The target was a DNA-binding transcriptional regulator of the MarR family, from the Terrabacteria group.

Target sequence: MTTSKRRRIPTRRELDIWRGHIETYDILRNRVETRLHRDSQLSTGDYRVLLALSEAEDHTLRSSTLAAHIEWERSRLSGHLGRMEKRGLVRREPCAEDARGSQVVLTEEGARAFHASTVPHLQAIKEIFVDAFTDEQLDVLGEATTALRAHLGLPPVVPGGKSPRPENRTSEA

Its site was a largely helical surface with an adjoining loop near the C-terminus, and the binder was a 115-residue nanobody.

Starting binder sequence: QLQLVESGGGLVQAGGSMRLSCAASRNVIHRLVGWHRQAPGKQRELVAKIILDITDYADSVKGRFTISRDNTKNTVYLQMNSLKVEDTAVYYCAAIVPLFPPSYWGQGTQVTVSS

Computed backbone of the complex, before any changes:
Amino acid sequence: MTTSKRRRIPTRRELDIWRGHIETYDILRNRVETRLHRDSQLSTGDYRVLLALSEAEDHTLRSSTLAAHIEWERSRLSGHLGRMEKRGLVRREPCAEDARGSQVVLTEEGARAFHASTVPHLQAIKEIFVDAFTDEQLDVLGEATTALRAHLGLPPVVPGGKSPRPENRTSEA
Amino acid sequence: QLQLVESGGGLVQAGGSMRLSCAASRNVIHRLVGWHRQAPGKQRELVAKIILDITDYADSVKGRFTISRDNTKNTVYLQMNSLKVEDTAVYYCAAIVPLFPPSYWGQGTQVTVSS
């Protein structure tokens, strides 16, 4: 950090931009969750669990593996799975290979519900977020997100770029 | 965890055809799977995408490229016909769920179209 920039607080304009971003993101998440619930009777937590199970061998994962996949603490996952099991979306079974572990199995109803939710979920994302912007605005958002991720030391969303070239035209093909 | 491996790239004459394969280590039918390409000095761009039975293409490749999948092999294909020099790029496969990181990407396969 340079000494002069390190000691600067945000301007009012910068704080207004920050507030707009944070508040709008919270609203956006809530709108997507509401659409998933309305369209498919699933929470986003349900969706994460069902996706992981649908992709697993025999539609089965150990609960610890599932928790790691969706980045939840085990206690949070256990409570959530109980609610999903009551709804018939999953089933929990003792793990034969690990007496202390359990495994989570996708039911036929869970598989059916998840399959039916896939396209409506993507359509909701497009309608709520993507459609708000021009292509140029989406490019600017992508650039800004890339800059912020780099500043925070996070990996890029799109790995492996080539070194910049002196050209700045995009129509050379 | 989820691994994607592209294959099928190489050198081809303009006007020729080539098929790329993206082999996934698990079922990806419920993910948005896309082929992207990055030419030297350019940003990576989406070329084609597929989810379930729905496909979509960049305007620059419509009518020439076809994306498809074989769920028994967990593989997504990009059939590229009527290739042009401007199709020269590294082609990457990605499997994405929009709200749930991480996105998974392959290592890329080079496609070079000579005049």

Numbering runs sequentially along each chain and follows no antibody scheme. At the start, CDR1 met target E55, F114 and H115, CDR2 lay along the target helix from H115 to L122, and CDR3 reached target residues including Y47, L51 and H121. The framework touched the target loop at V157 to P159. All structures and binding outcomes were computed, and none was checked by experiment. Each step was compared with the template, the best design up to that point.

## Step 1: V97→A and F100→D

Against the starting template, the variant with V97→A and F100→D won on predicted affinity. In CDR3, V97 had rested against target L51, whereas alanine only grazed Y47 and L51. Binder F100 had lain against target Y47 and R48, while aspartate settled on L51. The binder repositioned, so that its P98 gained target H121 and its L99 exchanged target V32 for T44 and Y47. Smaller side chains may have let the loop seat better, though neither substitution could be credited alone. Both were carried forward.

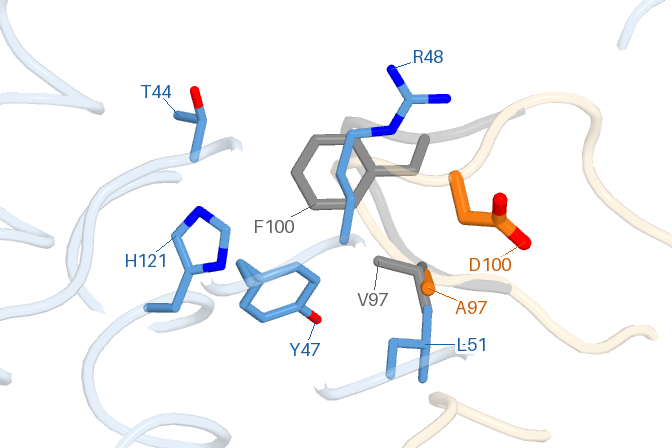
V97→A and F100→D near target T44, Y47, R48, L51 and H121, with old side chains gray, new ones orange and target residues blue. Dashes in these pictures mark polar contacts in a single prediction; only those that persist from model to model count as bonds in the text.

## Step 2: R26→Y and H30→Q

With R26→Y and H30→Q in CDR1, the binder ranked far below the template in predicted binding. Tyrosine still touched target E55 but could not keep arginine's salt bridge. Glutamine retained the contact with target F114 and the hydrogen bond to H115, adding another to T118, while binder L99 lost target H121. The missing charge or the missing histidine ring could have been responsible. Neither substitution was kept.

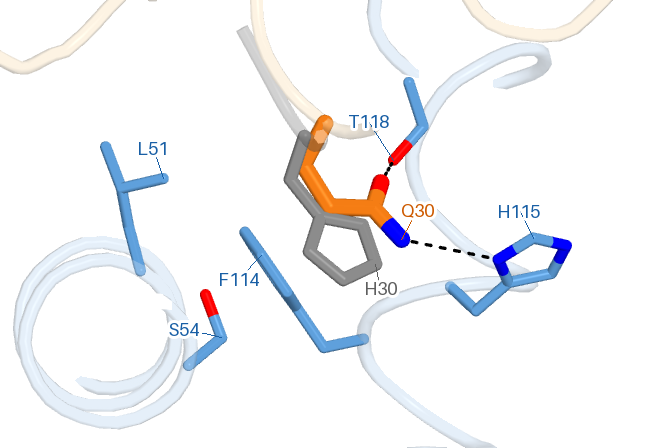
H30→Q beside target F114, H115 and T118.

## Step 3: R31→G

Relative to the template, R31→G was predicted to bind far worse. This CDR1 arginine had formed a salt bridge with target E55, and the glycine variant could not be placed reliably on the target. Glycine removes the charge and loosens the backbone, and either effect may have mattered.

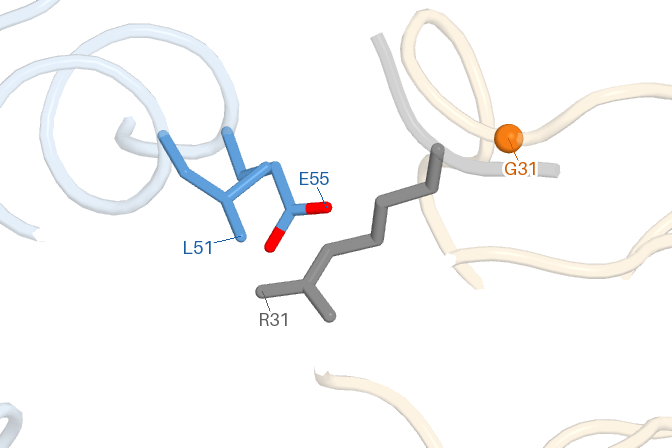
R31→G with target L51 and E55.

## Step 4: L99→M

Against the template, the L99→M variant roughly tied on predicted affinity. Methionine met the same target residues from CDR3 as leucine had, T44, Y47 and H121, suggesting that a similar hydrophobic chain could serve. The backbone hydrogen bond to target R48 disappeared at no evident cost. The template kept leucine.

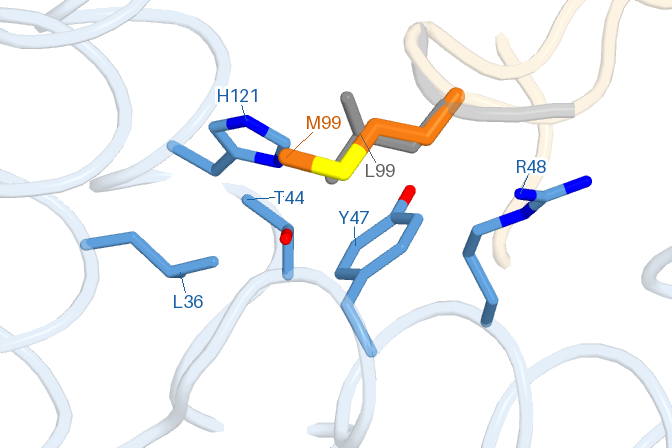
L99→M among target T44, Y47, R48 and H121.

## Step 5: V28→F

With V28→F, the binder ranked above the template in predicted binding. Both valine and phenylalanine only brushed target E55 from CDR1, and binder R26 lost its salt bridge to that residue. These contacts did not explain the gain. The F28 variant became the template.

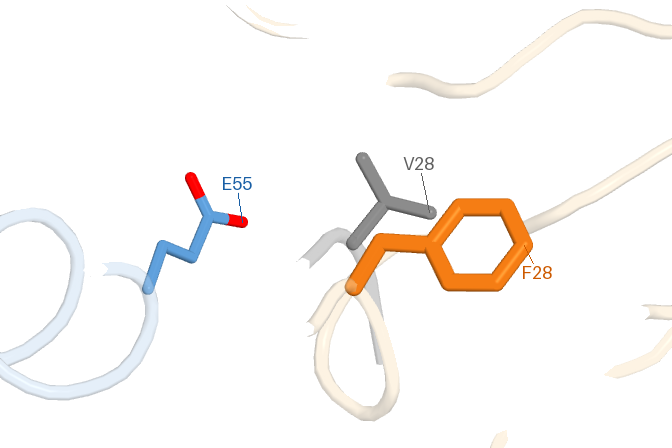
V28→F next to target E55.

## Step 6: A97→L

Relative to the template, A97→L was expected to bind far worse. Alanine had skimmed target Y47 and L51, whereas leucine pressed against L51 and the binder moved. Binder R31 lost its packing against target E55, L99 its backbone hydrogen bond to target R48, and D100 its contact with target L51. The larger side chain probably crowded this part of CDR3, making one contact at the expense of others.

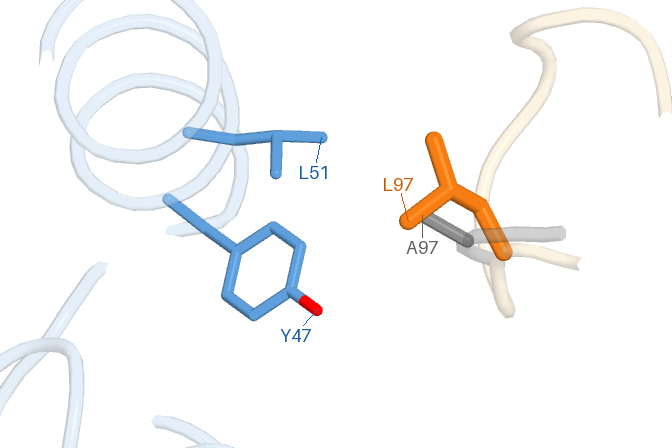
A97→L facing target Y47 and L51.

## Step 7: H30→N

Against the template, the H30→N variant lost on predicted affinity. Asparagine stayed against target F114 and H115, but its hydrogen bond went to T118 instead of H115. Binder I29 picked up target H115, and the L99 backbone let go of target R48. Histidine's ring may have suited its aromatic neighbors better than an amide did, which would also fit the earlier glutamine variant.

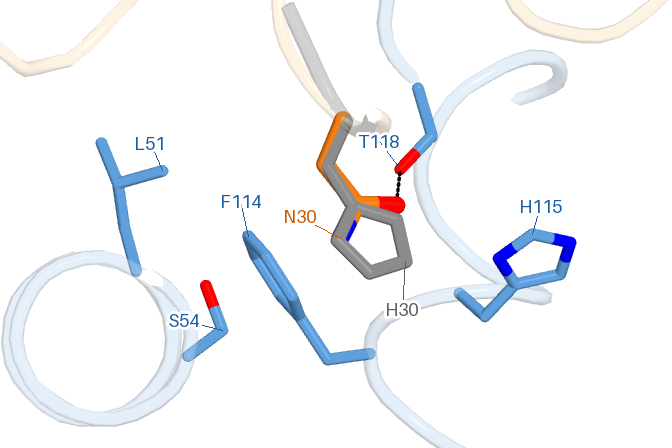
H30→N beside target F114, H115 and T118.

## Step 8: F28→D and I29→L

With F28→D and I29→L, the binder fell far below the template in predicted binding. F28 had only grazed target E55, and I29 had no consistent partner, yet the variant had no dependable binding orientation. Aspartate may have been repelled by E55, or leucine may have reshaped CDR1, but their effects could not be separated.

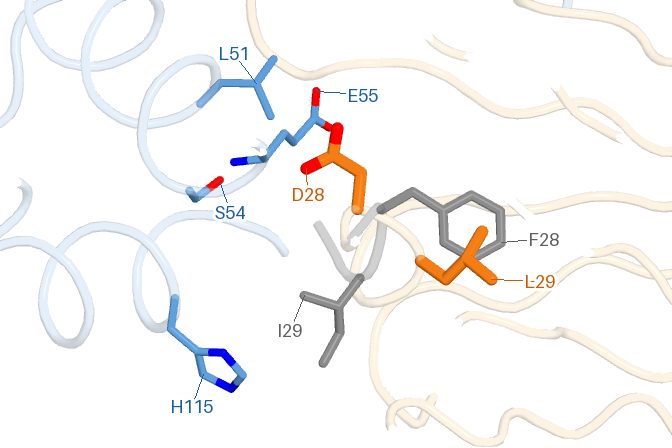
F28→D and I29→L overlaid on the template's pose, near target L51, S54, E55 and H115.

## Step 9: P98→L

Relative to the template, P98→L was predicted to bind far worse. Leucine touched target H121, L122 and I125, as proline had. Binder D100 gained a salt bridge to target R48, but binder I54 lost target V119 and the L99 backbone lost its bond to R48. Proline's compact, rigid ring may have held CDR3 in a shape that leucine could not maintain.

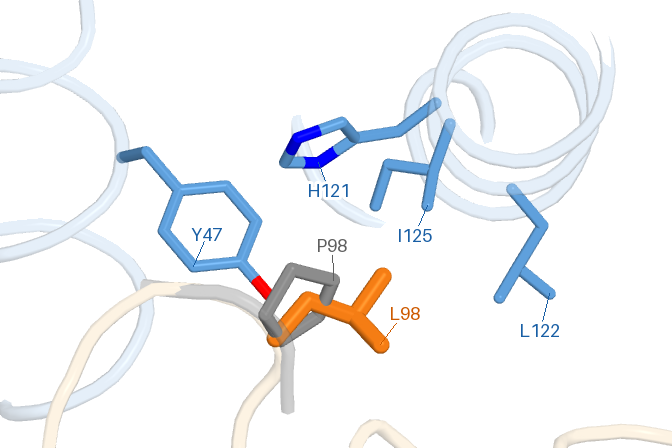
P98→L with target Y47, H121, L122 and I125.

## Step 10: F28→R and L52→N

Against the template, the variant with F28→R and L52→N lost heavily on predicted affinity. F28 had made only glancing contact with target E55, while L52 in CDR2 had lain against target H115 and T118. No trustworthy complex emerged for the variant. Polar asparagine plausibly weakened the CDR2 packing, although arginine in CDR1 could also have contributed.

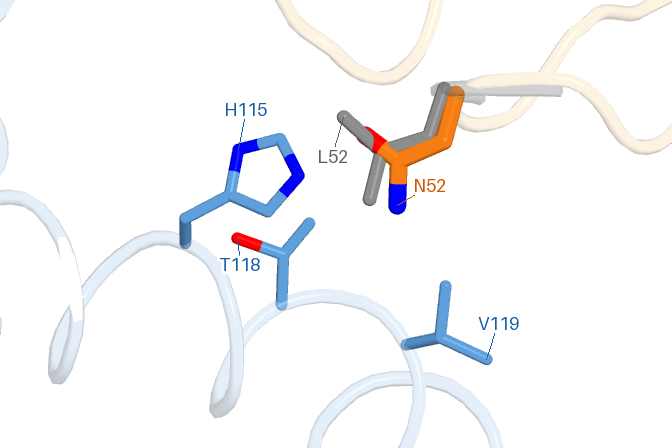
L52→N overlaid on the template's pose, near target H115, T118 and V119.

## Step 11: D100→Y

With D100→Y, the binder ranked below the template in modelled binding. Tyrosine kept aspartate's contact with target L51 and added Y47 and R48, the partners of the original phenylalanine. However, binder P98 lost target H121, and the L99 backbone lost its bond to target R48. An aromatic ring here seemed to keep the neighboring CDR3 residues from seating fully.

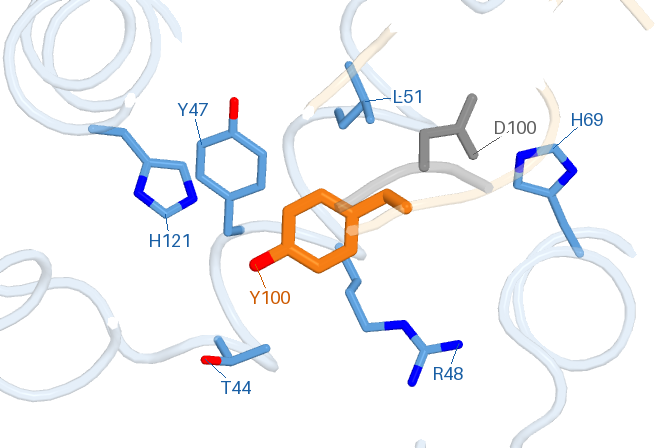
D100→Y near target Y47, R48, L51 and H121.

## Step 12: L52→M

Relative to the template, L52→M was expected to bind about the same. Methionine preserved the CDR2 contacts with target H115 and T118 and extended to V119. The cost of ordering a more flexible chain may have offset that extra reach. Leucine stayed in the template.

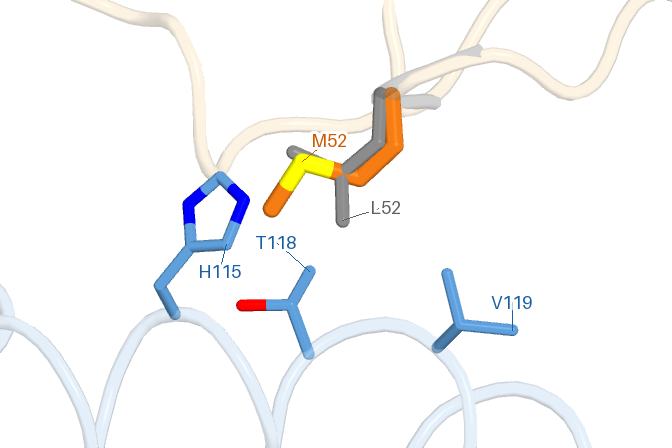
L52→M along target H115, T118 and V119.

## Step 13: R31→H

Against the template, the R31→H variant lost by a wide margin on predicted affinity. As with glycine, the binder found no reliable placement. Histidine is shorter than arginine and mostly uncharged at neutral pH, so both results pointed to a need for the salt bridge with target E55.

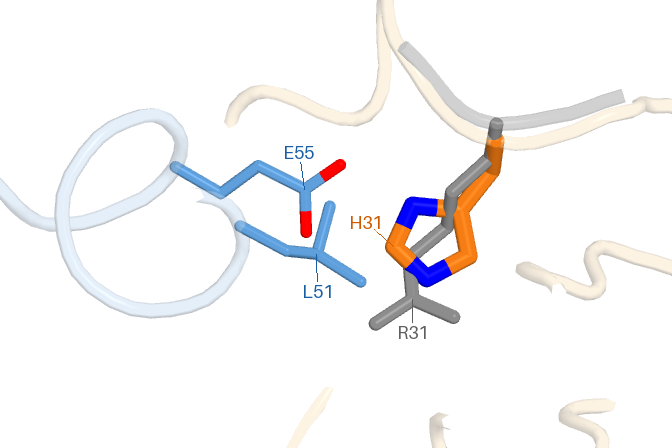
R31→H with target L51 and E55.

## Step 14: A95→R

With A95→R, the binder ranked far below the template in predicted binding. Alanine, at the base of CDR3, had made no lasting contact with the target, and the variant's position on the target was uncertain. A long, charged side chain may have disturbed the binder's own structure beneath the loop.

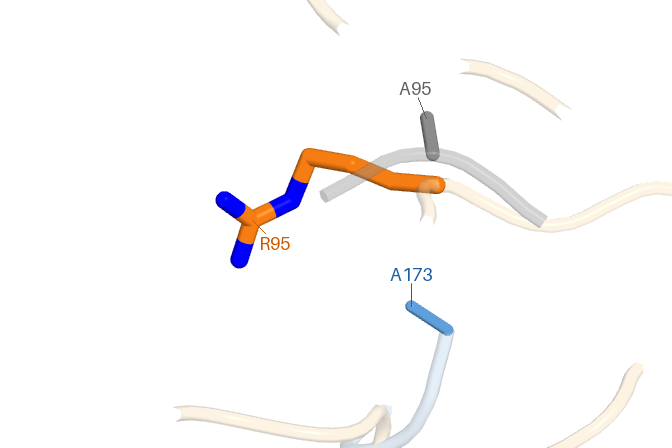
A95→R overlaid on the template's pose, with target A173.

## Step 15: N27→K

Relative to the template, N27→K was predicted to bind about equally well. The CDR1 asparagine had hydrogen-bonded to the backbone of target S54, and lysine bonded to target H59 instead. One polar contact apparently stood in for the other. The substitution was not carried forward.

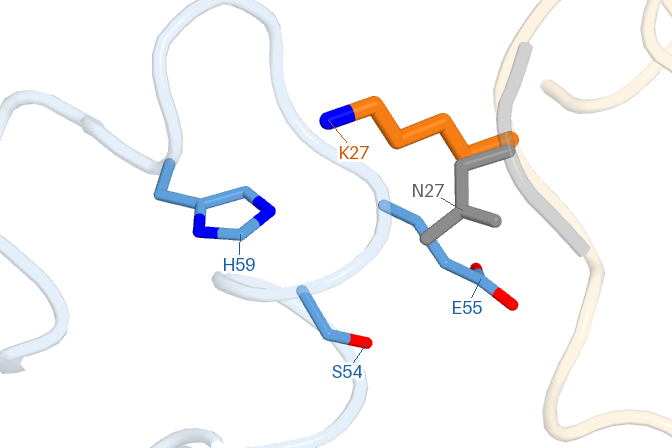
N27→K near target S54, E55 and H59.

## Step 16: P98→V

Against the template, the P98→V variant lost heavily on predicted affinity. Valine still met target H121, L122 and I125, but the binder changed position and its L99 lost target H121. Valine is close to proline in size, so this result and the leucine one suggested that the backbone constraint mattered beyond hydrophobic contact alone.

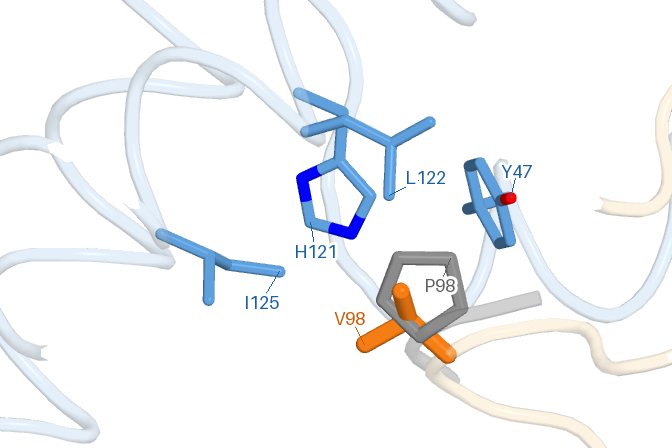
P98→V with target Y47, H121, L122 and I125.

## Step 17: A95→L

With A95→L, the binder fell far below the template in computed binding. Neither residue engaged the target consistently, but the binder sat differently and its R26 came away from target E55. Because both leucine and arginine fared poorly here, bulk at the base of CDR3 was a likelier cause than charge.

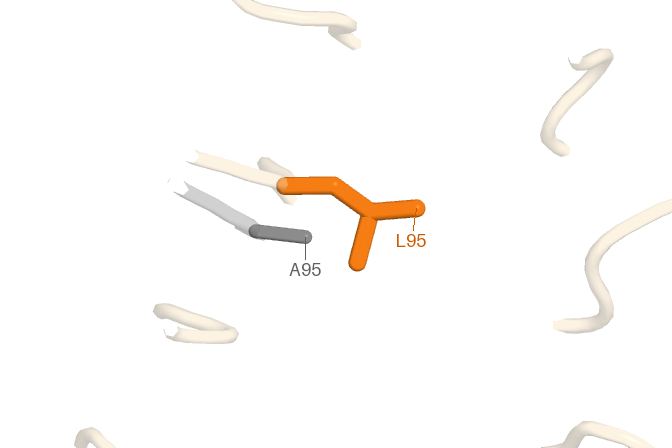
A95→L, with no target residue near enough to be drawn.

## Step 18: L52→F

Relative to the template, L52→F was predicted to bind better. Phenylalanine kept target H115 and T118 and added V119. Methionine had reached the same residues without benefit, so the gain may have come from the broad, rigid ring fitting the helix surface and H115 more closely. The substitution was kept.

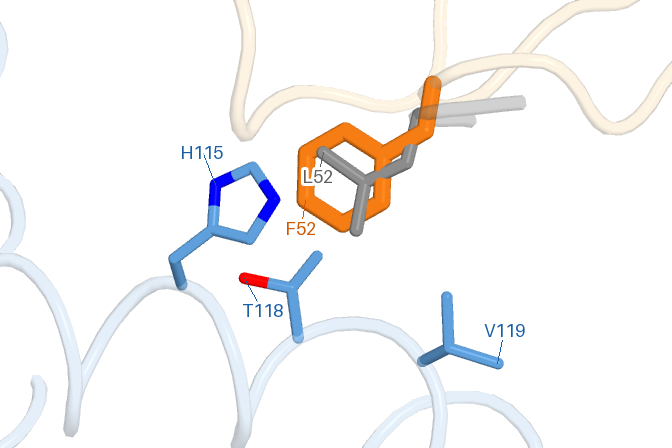
L52→F along target H115, T118 and V119.

## The resulting design

The best design carried V28→F, L52→F, V97→A and F100→D. It ranked far above the start in predicted binding, and its interface was modelled with confidence.

Final binder sequence: QLQLVESGGGLVQAGGSMRLSCAASRNFIHRLVGWHRQAPGKQRELVAKIIFDITDYADSVKGRFTISRDNTKNTVYLQMNSLKVEDTAVYYCAAIAPLDPPSYWGQGTQVTVSS

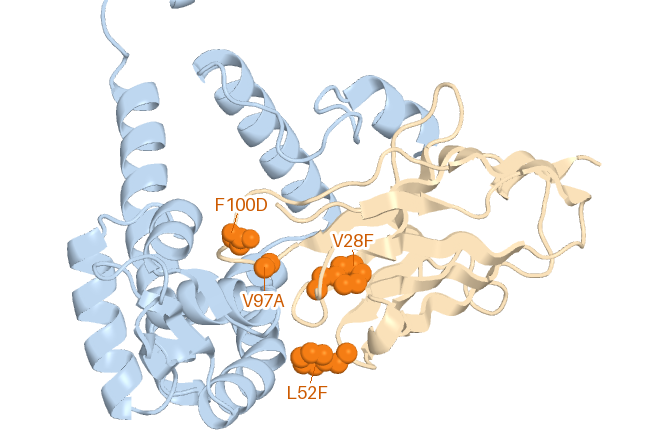
The whole final complex, with the target pale blue, the binder pale orange and the side chains that differ from the start as orange spheres.

In CDR1, the predictions favored arginine at 31 to pair with target E55, and histidine at 30 against target F114 and H115. Phenylalanine at 28 helped for no clear reason, and position 27 accepted asparagine or lysine. In CDR2, they favored an aromatic ring at 52 over target H115, T118 and V119. Binder I51 and I54 lay on the same helix and framework R44 and W105 met the target loop, but none of these was varied.

In CDR3, the predictions favored proline at 98 against target H121, L122 and I125, and leucine or methionine at 99 against target T44, Y47 and H121, with alanine at 95 and 97 and aspartate at 100. They argued against replacing binder H30, R31 or P98, and against bulk at 95, 97 or 100, even where a larger side chain touched more of the target.